# Designing a minibinder for a Lysobacter phage head closure protein

The target was a phage head closure protein from Lysobacter, or possibly one domain of it. Its binding site consisted largely of loops and mixed hydrophobic side chains with acidic and basic patches.

Target sequence: MSTLAPRLRHAITFEEQIEVRDSEGVVSVSWAPVYLDSETPLIDVPAEVLTGPGREFLQSGQMQSDVAARITCRWFPGGINSSWRILWDGRIFNIKGVPDTDSTGRREWRIKATAGINDGQ

Starting binder, 73 residues: RNFFKNLRYGSYDEKILIEILKEEFGVKDIKLLNDYFSFTYDDDDDGEEINARLYFKRKKNGLLKAKDYEELN

The predicted pose of the binder on its target:
Amino acid sequence: MSTLAPRLRHAITFEEQIEVRDSEGVVSVSWAPVYLDSETPLIDVPAEVLTGPGREFLQSGQMQSDVAARITCRWFPGGINSSWRILWDGRIFNIKGVPDTDSTGRREWRIKATAGINDGQ
Amino acid sequence: RNFFKNLRYGSYDEKILIEILKEEFGVKDIKLLNDYFSFTYDDDDDGEEINARLYFKRKKNGLLKAKDYEELN
């Protein structure tokens, strides 16, 4: 199916790590939503989320045994940083590699995601 | 109906946005004006033709970002 709109039935949130140093020099790390611009946090972004057993990914011949989900959303400029994480349905996913685009390069992001533990990695 | 929510986070070449409207949302009679597309589509519930506008902002890089949406009838 090439049509994306009916497939975007889930909502995902992109987060990035920020470092906070207190007055005692102690560095803490927290996750914060990624902003596309000053008015657009990437919270509840419409997405397709396909979770699957490892057999499905192995049968594709890609040897992607650690991929837990394939996630698709609308393209936006600036790219997707592989150090971000994705929140979906109370679950945490890490991003594997640099996401691909469709054949036009500007219609959709195609993300391979690995399962994170509930505190993110 | 929820064109804006679906398109809100994307940025689009003009041609790609036109194709999305036609292919994914089934709109007809698309006209490009200064800061919006004008088009019609058939309502899923009763099949009546709805006139609508999708407003956009032109970004510095030439891409369009959906700004607002309204139906006229």

Every structure and binding outcome here was predicted, and none was measured. Each trial applied several substitutions to the best design so far, called the reference.

## The first helix and its surroundings

Trial 1 changed binder Lys5 to Asp, Tyr9 to Leu and Phe25 to Tyr. In the first helix, Lys5 had grazed target Pro46, while Tyr9 had rested on target Thr40, Val45 and Pro46 and hydrogen-bonded to the Ile43 backbone. Phe25, in the second helix, had lain against target Ala5.

Predicted binding improved greatly, and this design became the reference. Leu9 kept the contact with target Val45, Tyr25 added a hydrogen bond to target Arg74, and binder Arg8 gained one to the backbone of target Asp44. The smaller leucine may have let the helix settle better, but no substitution could be credited alone.

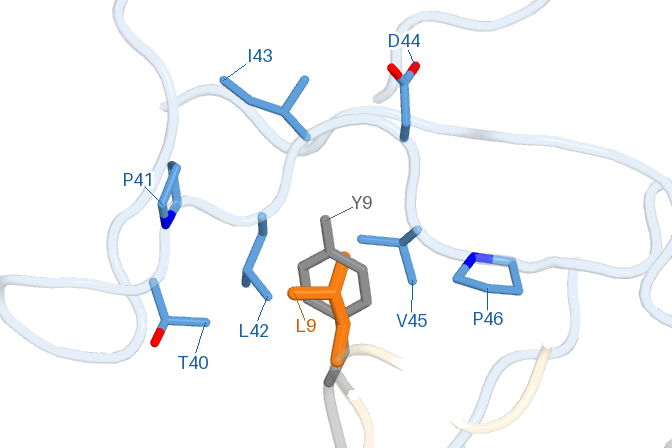
Tyr9 to Leu near target Thr40, Val45 and Pro46, with the old side chain gray, the new one orange and target residues blue. The close-ups each come from a single predicted structure, whose polar contacts are dashed; the text goes by what most predictions agree on, which may be fewer bonds.

Trial 2 changed Phe3 to Leu, Asn6 to Asp and Ile16 to Asp. Phe3 had made no lasting target contact. Asn6 had touched target Leu8 and Pro46 and hydrogen-bonded to the Ala5 backbone, and Ile16, in the second helix, had leaned on target Arg106 and Arg107. The set was predicted to impair binding severely. No reliable complex emerged, so contacts could not explain the loss.

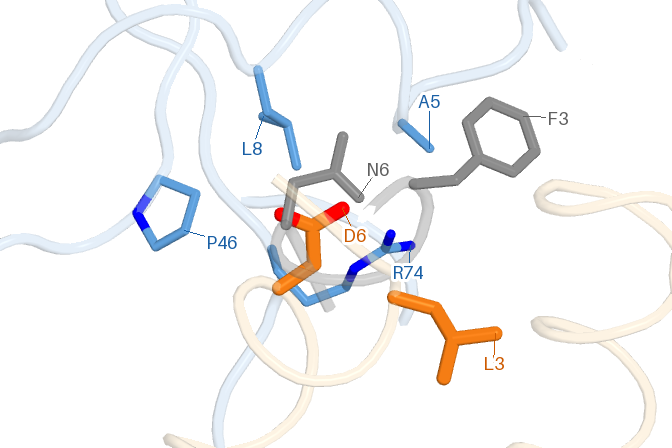
Asn6 to Asp and Phe3 to Leu, with target Ala5, Leu8, Pro46 and Arg74.

Trial 3 combined Asn6 to Asp with two loop substitutions, Ser11 to Pro and Val27 to Ala. Ser11 had touched target Trp75 and Phe76, sharing a backbone hydrogen bond with the former, while Val27 had no consistent target partner.

Predicted binding was essentially unchanged, and the reference stayed. Asp6 formed a salt bridge with target Arg74, and Pro11 met target Pro77, but the backbone bond and the bridge from binder Asp13 to target Arg106 disappeared. Gains and losses may have cancelled.

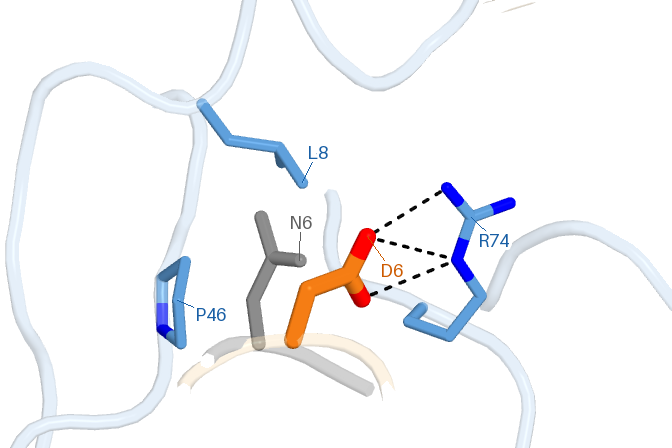
Asn6 to Asp near target Leu8, Pro46 and Arg74, with the old binder laid onto the new pose.

## The binder's loop, strands and helical faces

Trial 4 changed Tyr12 to Trp and Asp13 to Glu in the loop, and Leu63 to Phe and Lys65 to Ala in the third strand. On the target, the loop pair had contacted Arg74 and Arg106 respectively, the leucine Trp75 and Pro77, and the lysine Thr40. Modelled binding was greatly impaired, with no dependable pose. The larger side chains may have crowded the interface, and alanine could not supply the lysine's hydrogen bond.

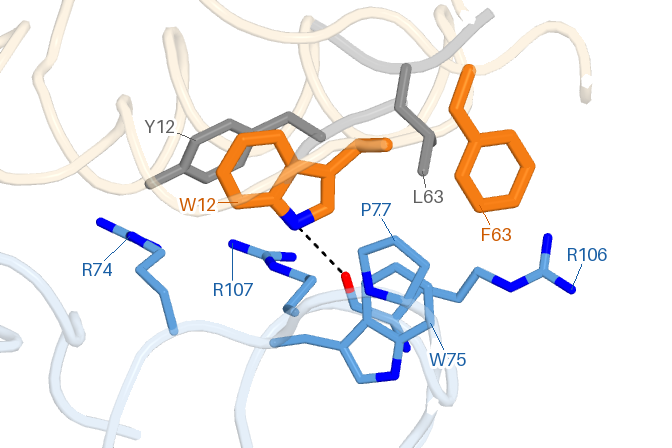
Tyr12 to Trp and Leu63 to Phe, with target Arg74, Trp75 and Pro77.

In trial 5, the substitutions were Asp13 to Ile, Glu19 to Asp, Glu23 to Gln and Lys65 to Gln. Asp13 and Glu23 had formed salt bridges with target Arg106 and Arg107 respectively, Glu19 had brushed target Arg107, and Lys65 had hydrogen-bonded to target Thr40. A large impairment of binding was predicted, and the binder's placement became uncertain. Removing two charges opposite the arginines was a plausible cause.

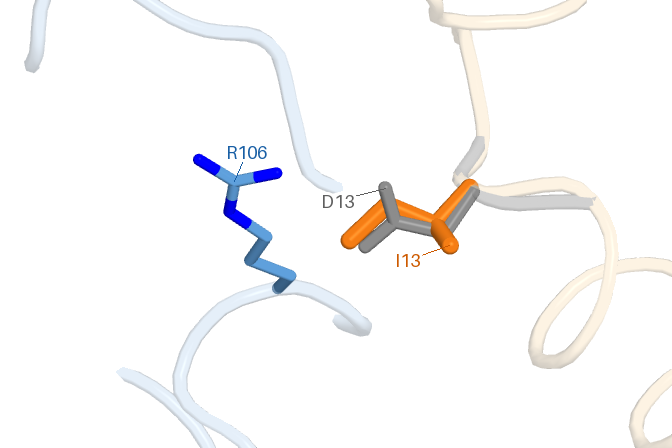
Asp13 to Ile beside target Arg106, with the variant laid onto the reference pose.

Trial 6 changed Arg8 to Pro, Leu9 to Tyr and Glu23 to Lys, at positions that had contacted target Asp44 and Pro46, Val45, and Arg107 respectively. Together they sharply impaired predicted binding and left no convincing complex. Proline may have distorted the first helix, while lysine probably brought a positive charge close to target Arg107.

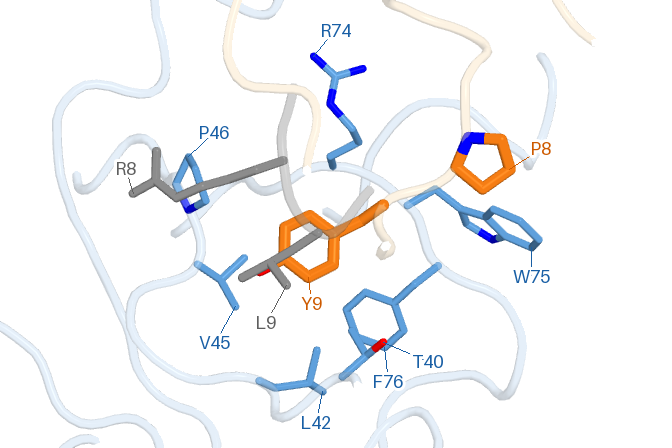
Leu9 to Tyr and Arg8 to Pro, with target Thr40, Val45, Pro46 and Phe76.

Trial 7 changed Arg8 to Ile, Glu23 to Asp, Lys59 to Glu and Leu63 to Val. Lys59, in the second strand, had paired with target Asp37, and the others had contacted target Asp44, Pro46, Arg107, Trp75 and Pro77. Binding was predicted to be heavily impaired, and no pose was trustworthy. Repulsion between Glu59 and target Asp37 was one of several possible reasons.

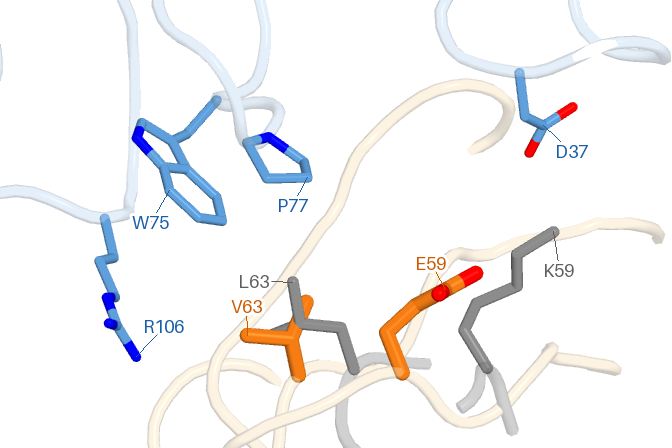
Leu63 to Val and Lys59 to Glu, with target Asp37, Trp75 and Pro77.

Trial 8 changed Asp5 to Ser, Leu9 to Val, Gly10 to Ala and Tyr25 to Phe. Asp5 had skimmed target Pro46, and Gly10 target Arg74 and Trp75. Leu9 had sat on target Val45, and Tyr25 had touched target Ala5 and hydrogen-bonded to Arg74.

The combination impaired predicted binding. Val9 touched target Leu42 and Val45, and Ala10 met target Arg74. Phe25 stayed on target Ala5 but lacked the hydroxyl for the hydrogen bond, and binder Asn6 and Arg8 lost their packing against target Pro46. These losses may have outweighed the new contacts.

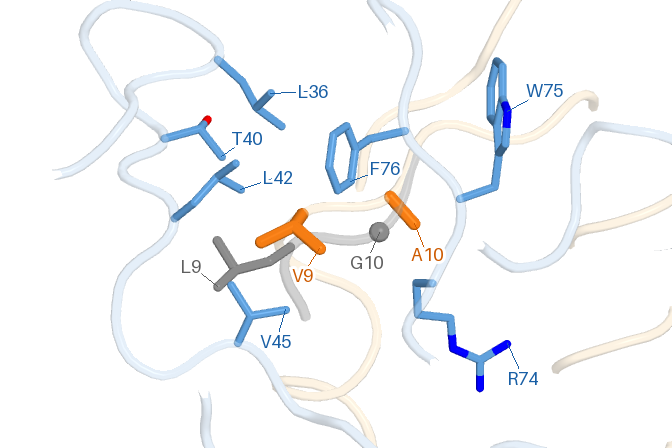
Leu9 to Val and Gly10 to Ala, with target Leu42, Val45 and Arg74.

## The target's N-terminal segment

Trial 9 changed three neighbours in the second helix: Glu23 to Lys, Glu24 to Gln and Tyr25 to Leu. Glu24 had lain against target Thr3 and Leu4, hydrogen-bonded to the Ala5 backbone, and formed salt bridges with Arg74 and Arg107. Its two neighbours had shared those last three partners. Predicted binding was severely impaired, without a settled pose. The helix had probably lost its charge match with the arginines.

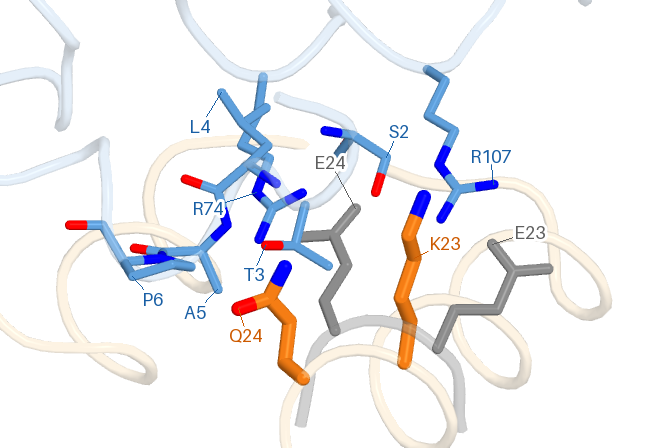
Glu24 to Gln and Glu23 to Lys, overlaid on the reference pose near target Ala5, Arg74 and Arg107.

Trial 10 changed Asp5 to Glu, Asn6 to Asp, Glu24 to Leu and Tyr25 to Met. The first pair had bordered target Pro46, and the second had engaged target Ala5 and Arg74. The prediction was for greatly impaired binding, with no clear arrangement of the partners. A likely contributor was that leucine and methionine could not reproduce the polar bonds of the side chains they replaced.

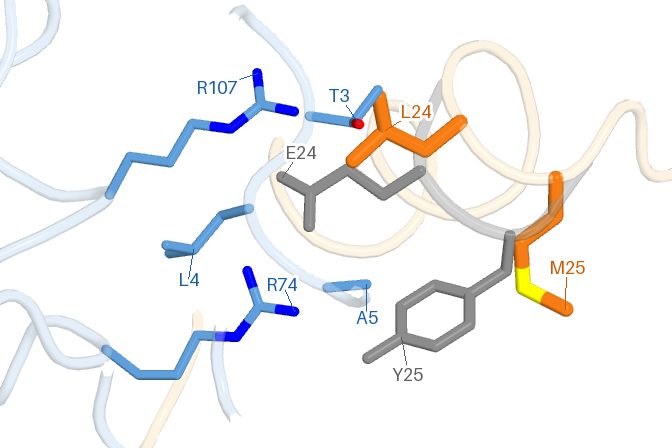
Glu24 to Leu and Tyr25 to Met, overlaid on the reference pose near target Thr3, Leu4, Ala5 and Arg74.

## Around target Val45 and the arginines

Trial 11 changed Arg8 to Leu, Leu9 to Lys and Glu19 to Gly. Arg8 had bonded to the backbone of target Asp44, Leu9 had covered target Val45, and Glu19 had just reached target Arg107. These substitutions were predicted to impair binding strongly, and the pose was unresolved. Lysine may have been costly to bury against valine, and glycine may have loosened the second helix.

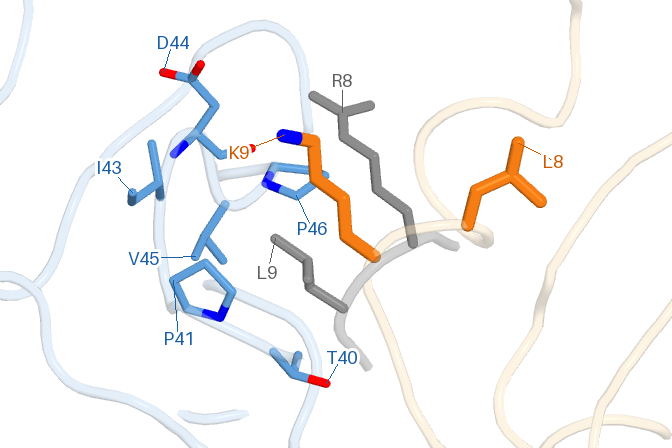
Leu9 to Lys and Arg8 to Leu, overlaid on the reference pose near target Asp44, Val45 and Pro46.

Trial 12 changed Asn6 to Asp, Ser11 to Pro, Ile16 to Asp and Asp42 to Ile. Asn6 had contacted target Ala5, Leu8 and Pro46, Ser11 target Trp75 and Phe76, and Ile16 target Arg106 and Arg107. Asp42, in the binder's first strand, had no stable target contact.

Predicted binding improved, and all four substitutions entered the new reference. Asp6 formed a salt bridge with target Arg74, and Asp16 took over from binder Asp13 in pairing with target Arg106. Pro11 grazed target Pro77, Ile42 found no partner, and Arg8 moved its hydrogen bonding to the backbone of target Pro41 and Ile43.

Since Asp6 and Pro11 had brought no net gain in trial 3, Asp16 was a plausible contributor, although Ile42 could not be excluded. The result also cast suspicion on Phe3 to Leu in trial 2, whose other substitutions were tolerated here.

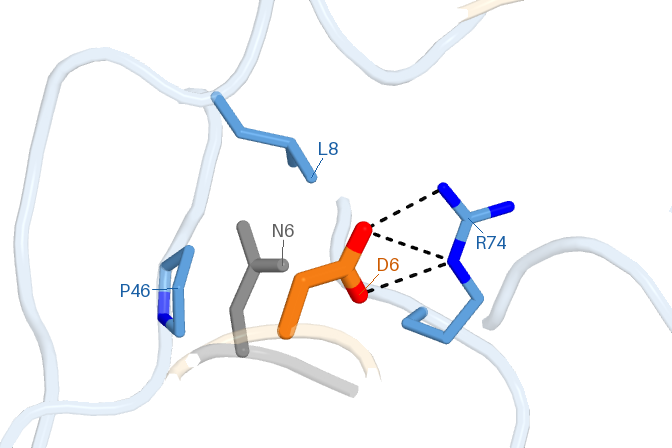
Asn6 to Asp beside target Leu8, Pro46 and Arg74, with the old binder superimposed on the new pose.

Trial 13 changed Asp6 to Glu, Arg8 to His, Tyr12 to Gly and Glu24 to Lys. Both acids had paired with target Arg74, Arg8 had held the target backbone, and Tyr12 had lain against target Arg74 and Trp75. Modelled binding was badly impaired, and no reliable pose remained. Charge reversal beside the arginine and removal of the aromatic ring could each have contributed.

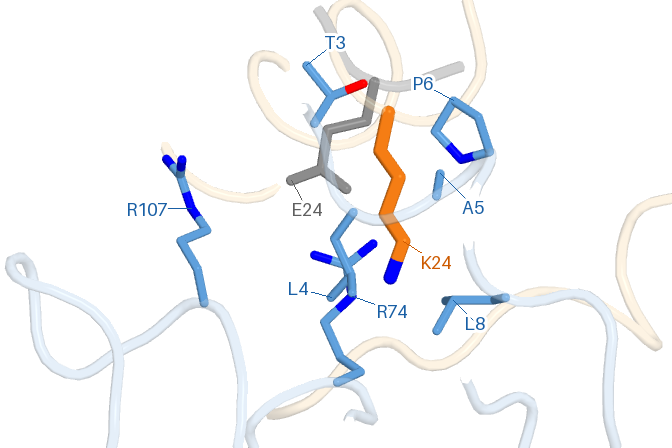
Glu24 to Lys, overlaid on the reference pose near target Ala5, Arg74 and Arg107.

Trial 14 altered the second helix with Glu19 to Val, Ile20 to Thr and Glu24 to Pro. In this reference, Glu19 had paired with target Arg107, Ile20 had rested on target Arg74 and Arg107, and Glu24 had linked the target's N-terminal segment to Arg74. A severe impairment of predicted binding followed, with no credible complex. Two salt-bridging acids were gone, and proline may also have disrupted the helix.

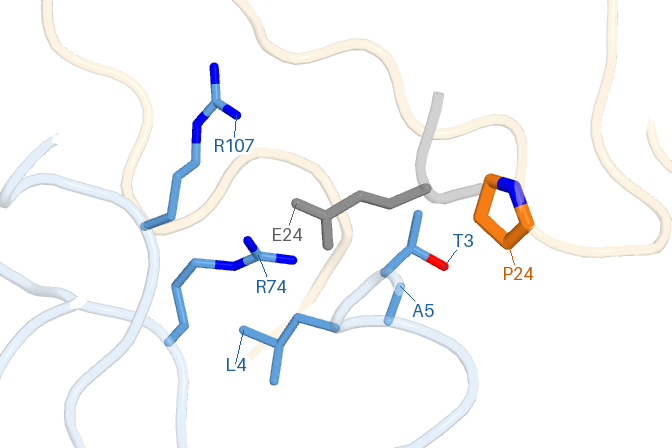
Glu24 to Pro, overlaid on the reference pose near target Thr3, Leu4, Ala5 and Arg74.

Trial 15 changed Asp5 to Lys, Leu9 to Tyr, Pro11 to Phe and Asp16 to Thr. Their respective target partners had been Pro46, Val45 with Phe76, Pro77, and Arg106. The set greatly impaired predicted binding, leaving the pose in doubt. The aromatic rings may have been too bulky, and threonine could not maintain the salt bridge.

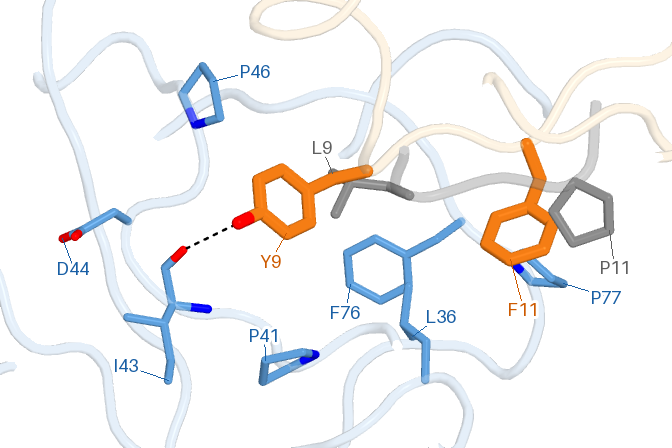
Leu9 to Tyr and Pro11 to Phe, with target Pro46, Phe76 and Pro77.

## The target's acidic loop and basic patch

Trial 16 changed Glu23 to Leu, Glu24 to Tyr, Lys65 to Leu and Lys67 to Asn. Glu23 had lightly touched target Thr3, while the other three had formed salt bridges with target Arg74, Asp37 and Glu39 respectively. Binding was expected to be greatly impaired, and the binder could not be placed reliably. Losing charge pairs on both sides of the interface was the likely reason.

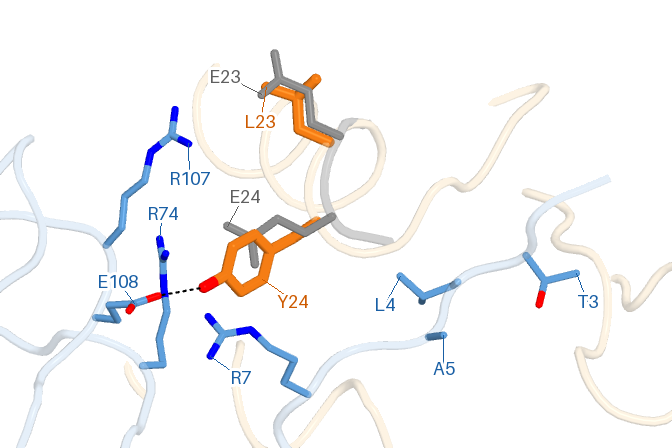
Glu24 to Tyr and Glu23 to Leu, with target Thr3, Ala5, Arg74 and Arg107.

Trial 17 changed Pro11 to Met, Glu19 to Ala, Glu24 to Asn and Lys65 to Val. Pro11 had brushed target Pro77, and the others had paired with target Arg107, Arg74 and Asp37 respectively. Computed binding was strongly impaired, with no well-defined complex, probably because neutral side chains could not sustain those pairings.

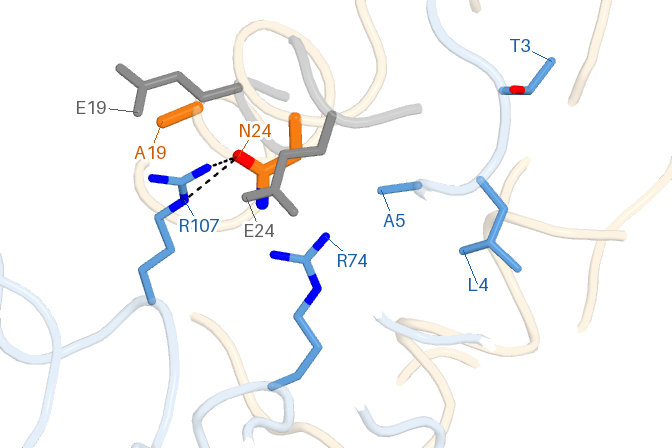
Glu24 to Asn and Glu19 to Ala, with target Ala5, Arg74 and Arg107.

Trial 18 changed Asp6 to Glu, Glu19 to Asp and Lys67 to His, which replaced the salt-bridge partners of target Arg74, Arg107 and Glu39 respectively. This was predicted to impair binding. Glu6 kept its bridge and also touched target Pro46, but the shorter Asp19 scarcely reached target Arg107, and His67 had no lasting contact. The two lost bridges were the likely cause, suggesting that reach mattered alongside charge.

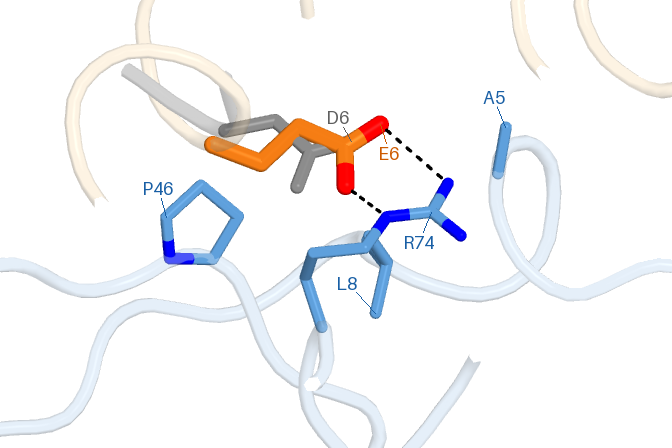
Asp6 to Glu, with target Ala5, Leu8, Pro46 and Arg74.

## The whole interface

The best design came from trial 12. It had a confidently modelled interface and was predicted to bind far better than the start. It carried Lys5 to Asp, Tyr9 to Leu and Phe25 to Tyr from trial 1, plus Asn6 to Asp, Ser11 to Pro, Ile16 to Asp and Asp42 to Ile.

Final sequence: RNFFDDLRLGPYDEKDLIEILKEEYGVKDIKLLNDYFSFTYIDDDDGEEINARLYFKRKKNGLLKAKDYEELN

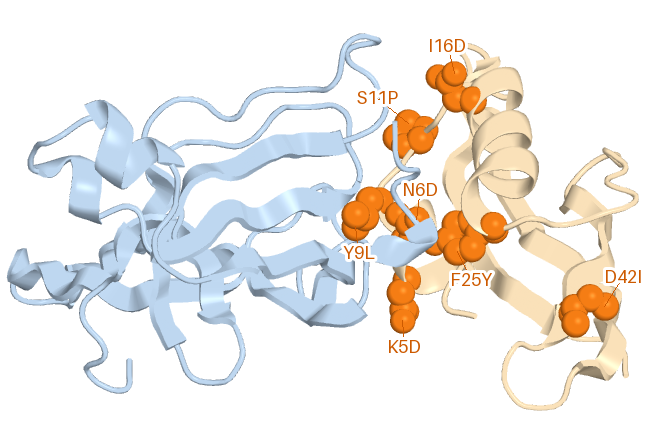
The final complex, with the target pale blue, the binder pale orange and side chains that differ from the start as orange spheres.

The predictions favored acids facing the target's arginines: binder Asp6 and Glu24 at Arg74, Asp16 at Arg106, and Glu19 at Arg107. Glu24 also held the target's N-terminal segment, and every variant replacing it fared far worse, although it was never changed alone. The target's acidic loop suited the opposite charge, with binder Lys65 and Lys67 meeting Asp37 and Glu39.

Around these pairs, the favored binder placed a medium-sized hydrophobic residue, Leu9, on target Val45 and Phe76, and Ile20 against target Arg74 and Arg107. Aromatic Tyr12 lay on target Arg74 and Trp75, Tyr25 on target Ala5, and Asp5 on target Pro46, while Arg8 hydrogen-bonded to the target backbone.

With the caution that substitutions always came in groups, the predictions disfavored neutralizing, reversing or shortening the salt-bridging side chains, putting proline in either helix, and placing a bulky aromatic or charged residue at binder position 9.